# Side-chain swaps in a minibinder against a Campylobacter Arm DNA-binding domain-containing protein

The target was an Arm DNA-binding domain-containing protein from Campylobacter.

Target sequence: MLTQKDIDNLEIKDKRYMISVGEPKELYVRVNPTGKKVFYLRTSKFKNFITIGECQKGVLNVTNAREKAKDLLNQCMMENLSAKMIRL

Starting minibinder: SLKDLIAEIRSLIMINIRFIESTIRKQGASSPDAKEAINDKRSKIRYAKRPLKRVQALYAAEQQ

Backbone model:
């Protein structure tokens, strides 16, 4: 699991890259060559990554991103339950 | 399996209970934001109760 200090210290590379944040395991951060960092939710249940938001001091930190990721996963699981119940 | 679905629904209920408990611990229960979040999670718990009861009945029928 990455702390906010860990995220702030991530290497800025010539090409964007994505790394696991952890907690939840579906939470990722993408580091752009500009130095901008964006949190994403990745799960096998979605075709594409879901954008949570840009890491910005006073707006969105790793603690807030974890909470948003857990809430999105909760909503996803509720929707999947509804779909499963229809197929019964 | 129906047994797996029962476990899944119980896990969803527990997750929403944990959200409520965390919200109360961090913010208390009286702020407008806390009340809205608690109500949202309570409605999800309430929603899951009927599916749980239904799947449990189906599972019990399979055991007979």
């Amino acid at each position: 699991m990455l702390t906010q200090k860990d995220i702030d210290n991530l290497e800025i590379k010539d090409k964007r890259y994505m790394i696991s944040v952890g907690e939840p395991k579906e939470l990722y951060v993408r580091v752009n060559p500009t130095g901008k960092k964006v949190f994403y939710l990745r799960t096998s249940k979605f075709k594409n990554f879901i954008t949570i938001g840009e890491c910005q001091k006073g707006v969105l930190n790793v603690t807030n991103a974890r909470e948003k990721a857990k809430d999105l996963l909760n909503q996803c699981m509720m929707e999947n339950l509804s779909a499963k119940m229809i197929r019964l | 399996s129906l047994k797996d679905l029962i476990a899944e629904i119980r896990s969803l209920i527990m997750i929403n209970i944990r959200f409520i408990e965390s919200t109360i611990r961090k913010q208390g229960a009286s702020s407008p934001d806390a009340k809205e979040a608690i109500n949202d999670k309570r409605s999800k718990i309430r929603y899951a109760k009927r599916p749980l009861k239904r799947v449990q009945a189906l599972y019990a029928a399979e055991q007979q």

All structures here were computed, and each effect reflects how a model judged the predicted interface, not a measurement.

## The methionine-rich face and its borders

Round 1 combined F19→Y in the binder's first helix with R54→M in its second, and predicted binding was far weaker. F19 had rested against target K70, D71 and N74, while R54 had lain along target M85 and L88 and hydrogen-bonded to the L88 backbone. The model could not place the variant reliably, so neither swap could be singled out. The starting design remained the parent sequence, the best so far and the basis for the next swap.

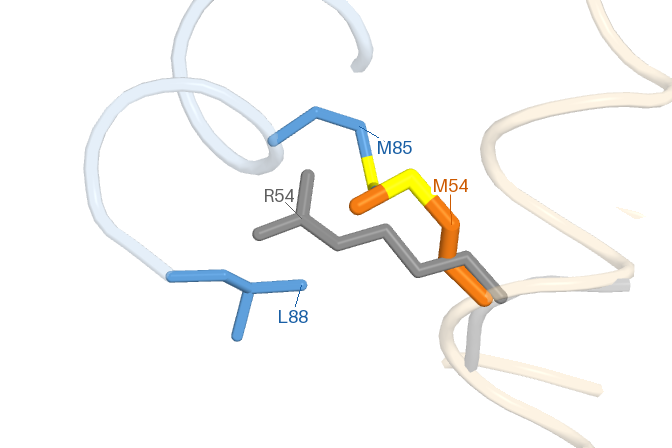
R54→M laid onto the earlier pose near target M85 and L88, with the old side chain gray, the new one orange and target residues blue. Dashes in these pictures mark polar contacts in a single prediction; the text goes by what most predictions agree on, which may be fewer bonds.

In round 2, L12→Y made the binder much less likely to bind, by the model. This first-helix leucine had nestled among target M77, M78 and L81, and with tyrosine no dependable arrangement emerged. A large ring ending in a polar hydroxyl probably suited that greasy patch poorly.

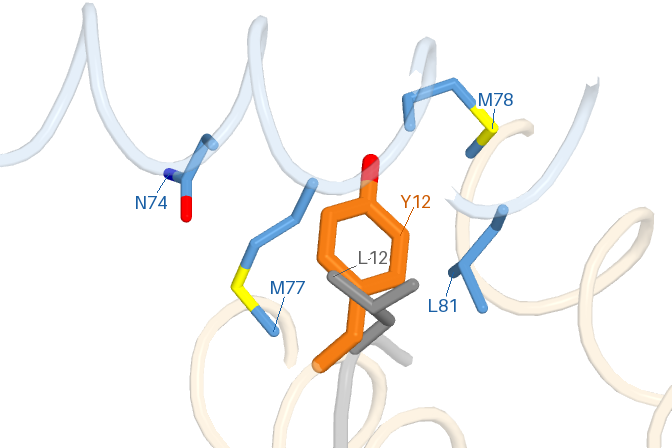
L12→Y with target N74, M77, M78 and L81.

Round 3 tried L12→F, which weakened predicted binding. Phenylalanine kept the leucine's partners and also reached target N74, and binder L5 and I15 picked up target K84 and M77. However, binder R54 came away from target M85. The ring may have shifted how the helices sat, and leucine was retained.

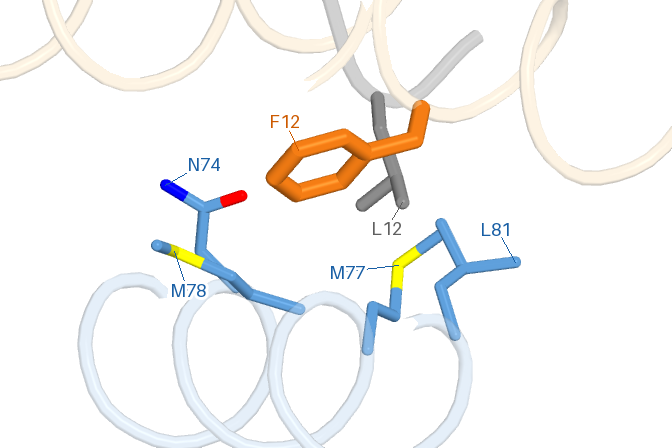
L12→F with target N74, M77, M78 and L81.

With A48→L in round 4, the binder became more likely to bind, by the model. The alanine, in the second helix, had made no consistent contact, whereas leucine reached target M78. Binder L5 also met target L88. The longer nonpolar side chain plausibly filled unused space beside the methionine, and this variant became the parent sequence.

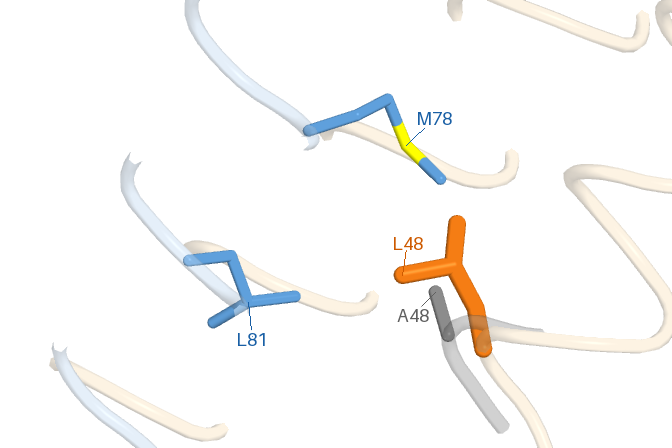
A48→L with target M78 and L81.

Round 5 paired R10→K with S11→R in the first helix, and predicted binding fell. Position 10 had no lasting contact with either side chain. Unlike the serine, R11 reached a target loop, forming a salt bridge with E26 but approaching the positive K25. Binder L12 gained target M78, while binder L5 lost target L88. These mixed changes did not reveal which swap was costly, and neither was kept.

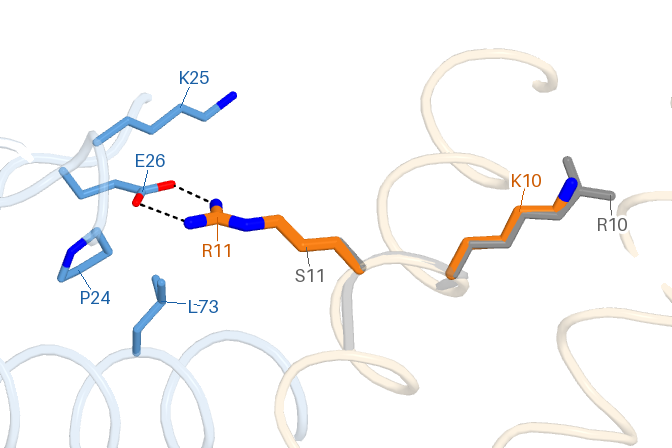
S11→R and R10→K near target P24, K25, E26 and L73, with the old binder laid onto the new pose.

The R54→I swap of round 6 left predicted binding far weaker. Arginine had lain against target M85 and L88 and hydrogen-bonded to the backbone of both, and without it the model found no trustworthy placement. As with the methionine in round 1, a nonpolar residue may have been ill-suited to this site by the end of the target chain.

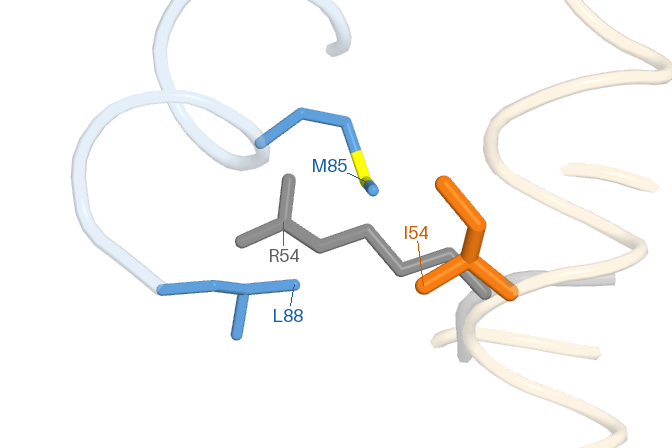
R54→I laid onto the earlier pose near target M85 and L88.

In round 7, V55→T made binding much less likely, by the model. The second-helix valine had pressed against target M85, but threonine only grazed target L88. Binder R54 lost its hold on M85 as well, and the salt bridge from binder K26 to target E67 disappeared, although binder L12 gained target M78. Since the two side chains are similar in shape, the likely problem was a hydroxyl where the methionine favored a methyl group.

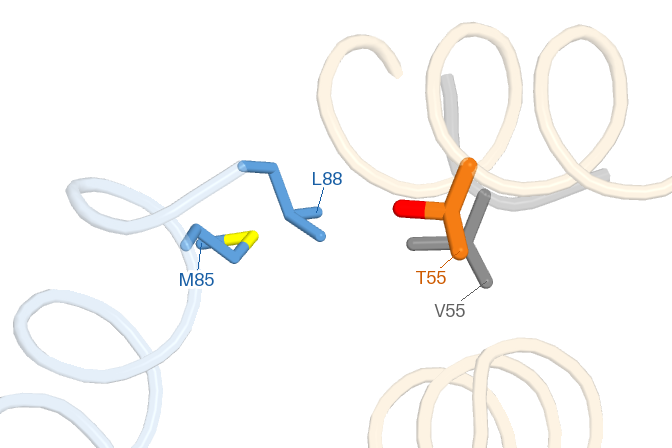
V55→T with target M85 and L88.

Predicted binding weakened with L12→V in round 8. Valine still touched target L81 but no longer reached M77. Binder E8 and L48 moved against L81 and binder I9 against target M85, while binder R54 lost both M85 and L88. Taken with the aromatic variants, this suggested that position 12 needed about the size and reach of leucine, which stayed in the parent sequence.

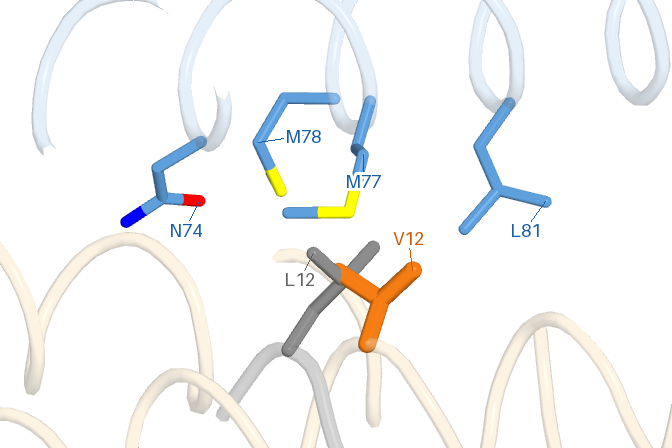
L12→V with target N74, M77, M78 and L81.

## Around D71 and the target's C-terminus

Round 9 introduced F19→L and K26→M together, both in the first helix, and predicted binding was stronger. L19 kept the ring's contacts with target K70 and N74 but not with D71. M26 lay against target E67, replacing the lysine's salt bridge, and binder L12 gained target M78. Less bulk at position 19 may have let the helix settle more closely, though the two contributions could not be separated. Both swaps entered the parent sequence.

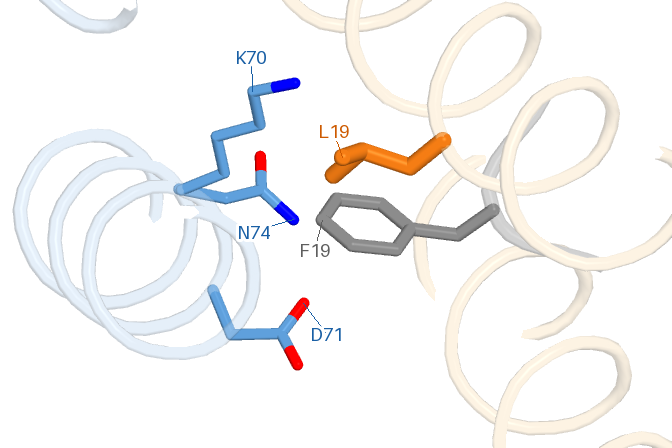
F19→L with target K70, D71 and N74.

R54→D, in round 10, left predicted binding essentially unchanged. Aspartate gave up the arginine's packing on target M85 and L88 and its hydrogen bond to the M85 backbone, while binder L58 moved against L88. The arginine's contacts were therefore dispensable in this background. Set beside the isoleucine result, obtained in an earlier parent sequence, this hinted that polarity mattered more here than the sign of the charge. R54 was retained.

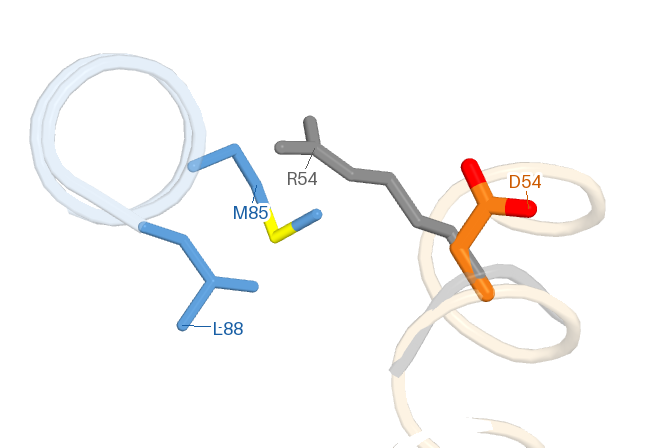
R54→D with target M85 and L88.

Round 11 joined E8→R with L19→F, and the variant was far less likely to bind, by the model. E8, in the first helix, had formed a salt bridge with target K84, and arginine set a positive charge there instead. The restored F19 touched target D71 again, and binder D40 drew near that same negative residue. Binder L12, I15 and M26 lost target M78, M77 and E67, respectively. Repulsion and altered packing could both have contributed, and the pair was discarded.

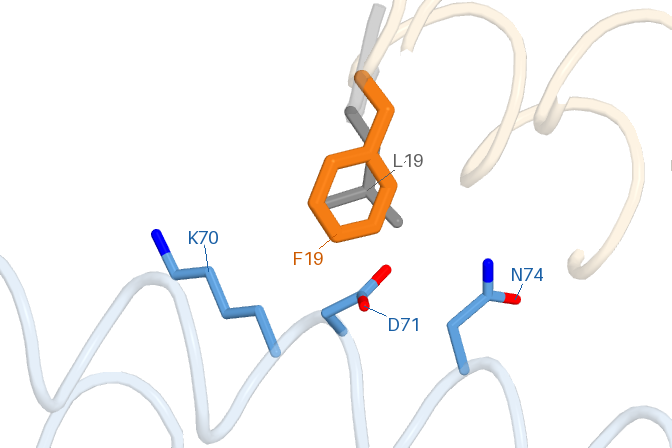
L19→F with target K70, D71 and N74.

In round 12, K41→R sharply weakened predicted binding. The second-helix lysine had formed a salt bridge with target D71, and arginine formed one too. The contacts did not explain the loss, but positive charge alone was evidently not enough.

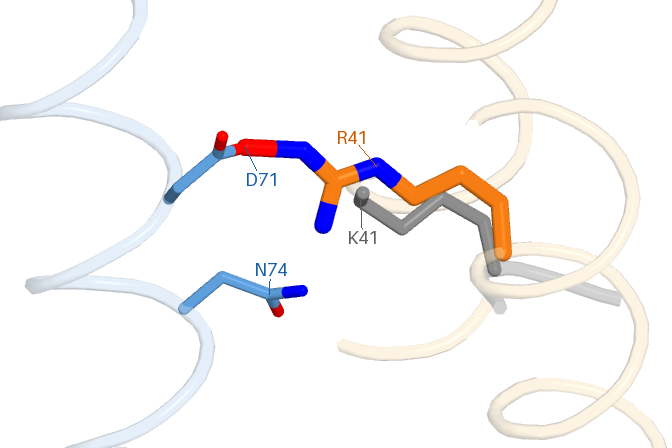
K41→R with target D71 and N74.

## The K25–E26 loop and the flanks of the helical face

Round 13 made S11→R on its own, and the binder was more likely to bind, by the model. Where serine had found no partner, arginine again bridged to target E26 despite the nearby K25. Binder L12 gained target N74, and binder I15 moved from target M77 to L73. Hydrogen bonds from binder K44 and Y47 to target Q75 and S82 were lost. The link to the loop apparently outweighed those losses, and R11 joined the parent sequence. The contrast with round 5 could have reflected either the absence of R10→K or the swaps adopted in between.

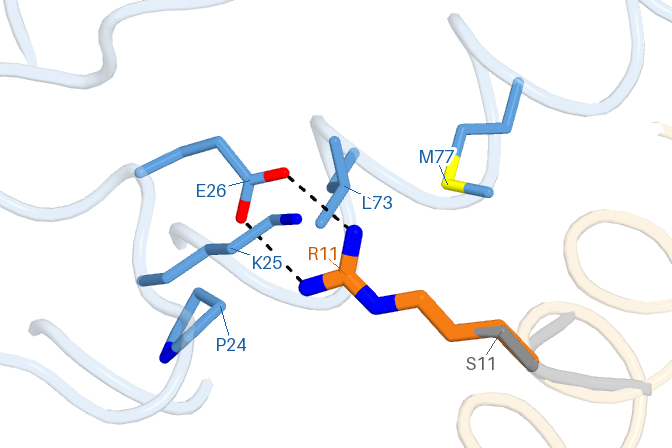
S11→R near target P24, K25, E26, L73 and M77, with the old binder laid onto the new pose.

R11→N and L58→S together gave weaker predicted binding in round 14. Asparagine lost the bridge to target E26 and only brushed target M77, while serine gave up the second-helix leucine's faint contact with target L88. Binder K44 and Y47 recovered their hydrogen bonds, and binder L12 and I15 lost target N74 and L73. This reversal of much of round 13 was consistent with a role for the arginine, though L58→S may have shared the cost.

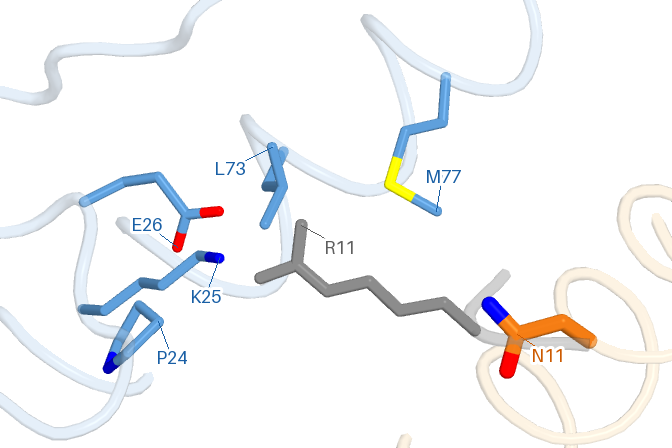
R11→N with target P24, K25, E26, L73 and M77.

In round 15, K41→E made binding far less likely, by the model. The salt bridge to target D71 gave way to neighboring negative charges, which presumably repelled each other.

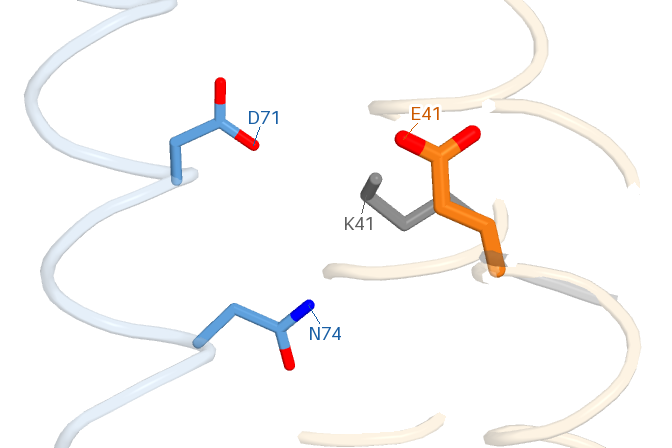
K41→E with target D71 and N74.

Round 16 tested L58→F, and predicted binding declined. Leucine had only skimmed target L88, and the larger ring found no stable partner. The distant salt bridge between binder K41 and target D71 also vanished, for reasons the local contacts did not show.

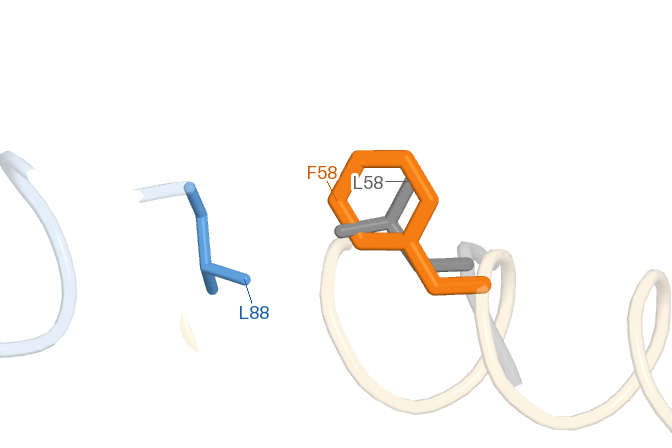
L58→F with target L88.

The V55→F swap in round 17 produced much weaker predicted binding. Phenylalanine kept target M85 and added L88, but binder R54 stopped packing against both, and binder I15 lost target N74. New contacts from binder E8 to target L81, and from binder Y47 to target S82 and M85, did not compensate. Together with the threonine result, this suggested a site for a side chain both compact and nonpolar.

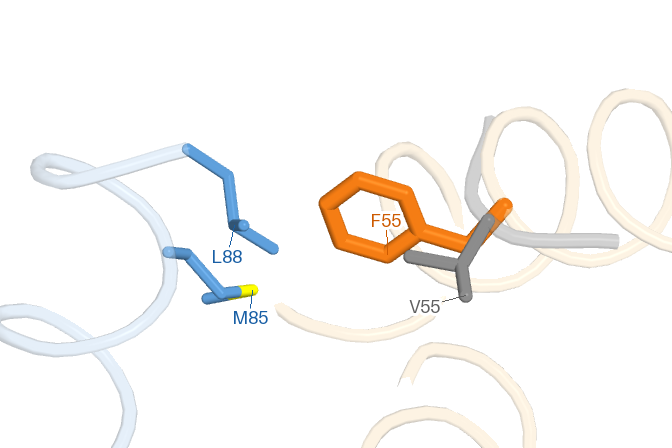
V55→F near target M85 and L88, with the old binder laid onto the new pose.

With K41→A in round 18, the design was less likely to bind, by the model. Alanine could not reach target D71, although binder L5 gained target K84 and binder E8 hydrogen-bonded to target N80. The loss was smaller than with glutamate, as expected for removing an attraction without adding a repulsion. It was also smaller than with arginine, which pointed to a need for lysine's particular shape as well as its charge.

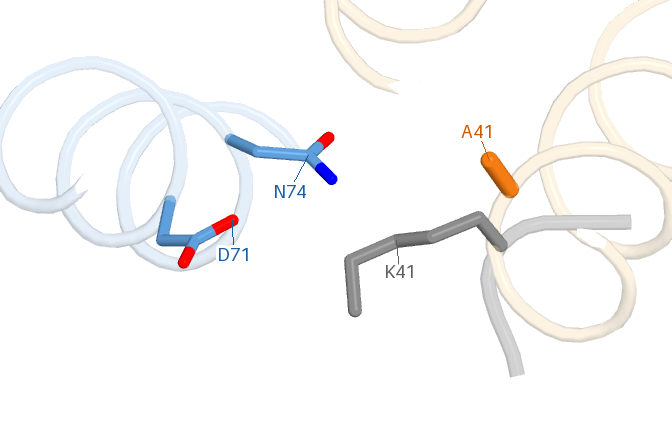
K41→A with target D71 and N74.

Round 19 made E8→D, and predicted binding stayed about level. The shorter acid kept the salt bridge to target K84, added one to target K45 and touched target M77. Binder L5 and R11 also gained K84 and M77, respectively. Either acid seemed adequate, and the parent sequence kept glutamate.

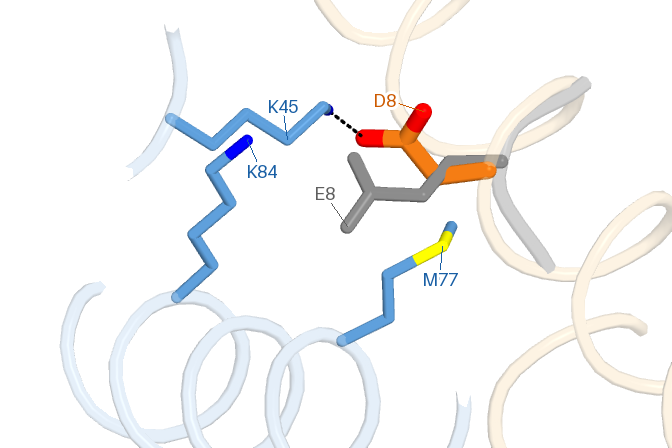
E8→D with target K45, M77 and K84.

## The interface as a whole

The best design was the one from round 13, carrying S11→R, F19→L, K26→M and A48→L. Its interface was modelled with confidence, and its predicted binding was far stronger than that of the starting design.

Best sequence: SLKDLIAEIRRLIMINIRLIESTIRMQGASSPDAKEAINDKRSKIRYLKRPLKRVQALYAAEQQ

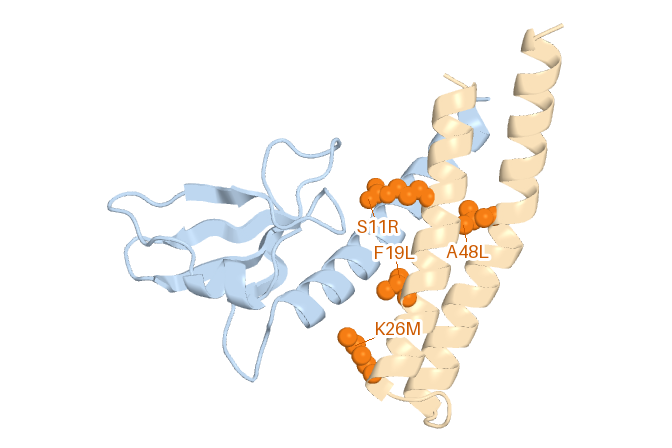
The whole final complex, with the target pale blue, the binder pale orange and side chains that differ from the start as orange spheres.

The predictions favored closely sized nonpolar side chains against target M77, M78, L81 and M85: leucine at binder positions 12 and 48, and valine at 55. Binder I9, K44, Y47 and P51 also lined this face, and N16 hydrogen-bonded to target N74, but none was varied. Leucine at 19 and methionine at 26, facing target K70, N74 and E67, were favored as a pair.

Around this core, the model preferred lysine at binder position 41 opposite target D71 and arginine at 11 reaching target E26. It accepted either acid at 8 opposite target K84, and either arginine or aspartate at 54. It disfavored aromatic rings at 12, 55 and 58, a shorter side chain at 12, threonine at 55, isoleucine at 54 and every replacement tried for K41, even arginine. Added contacts alone did not ensure stronger predicted binding, and the predictions instead favored side chains that matched each site in size, polarity and charge.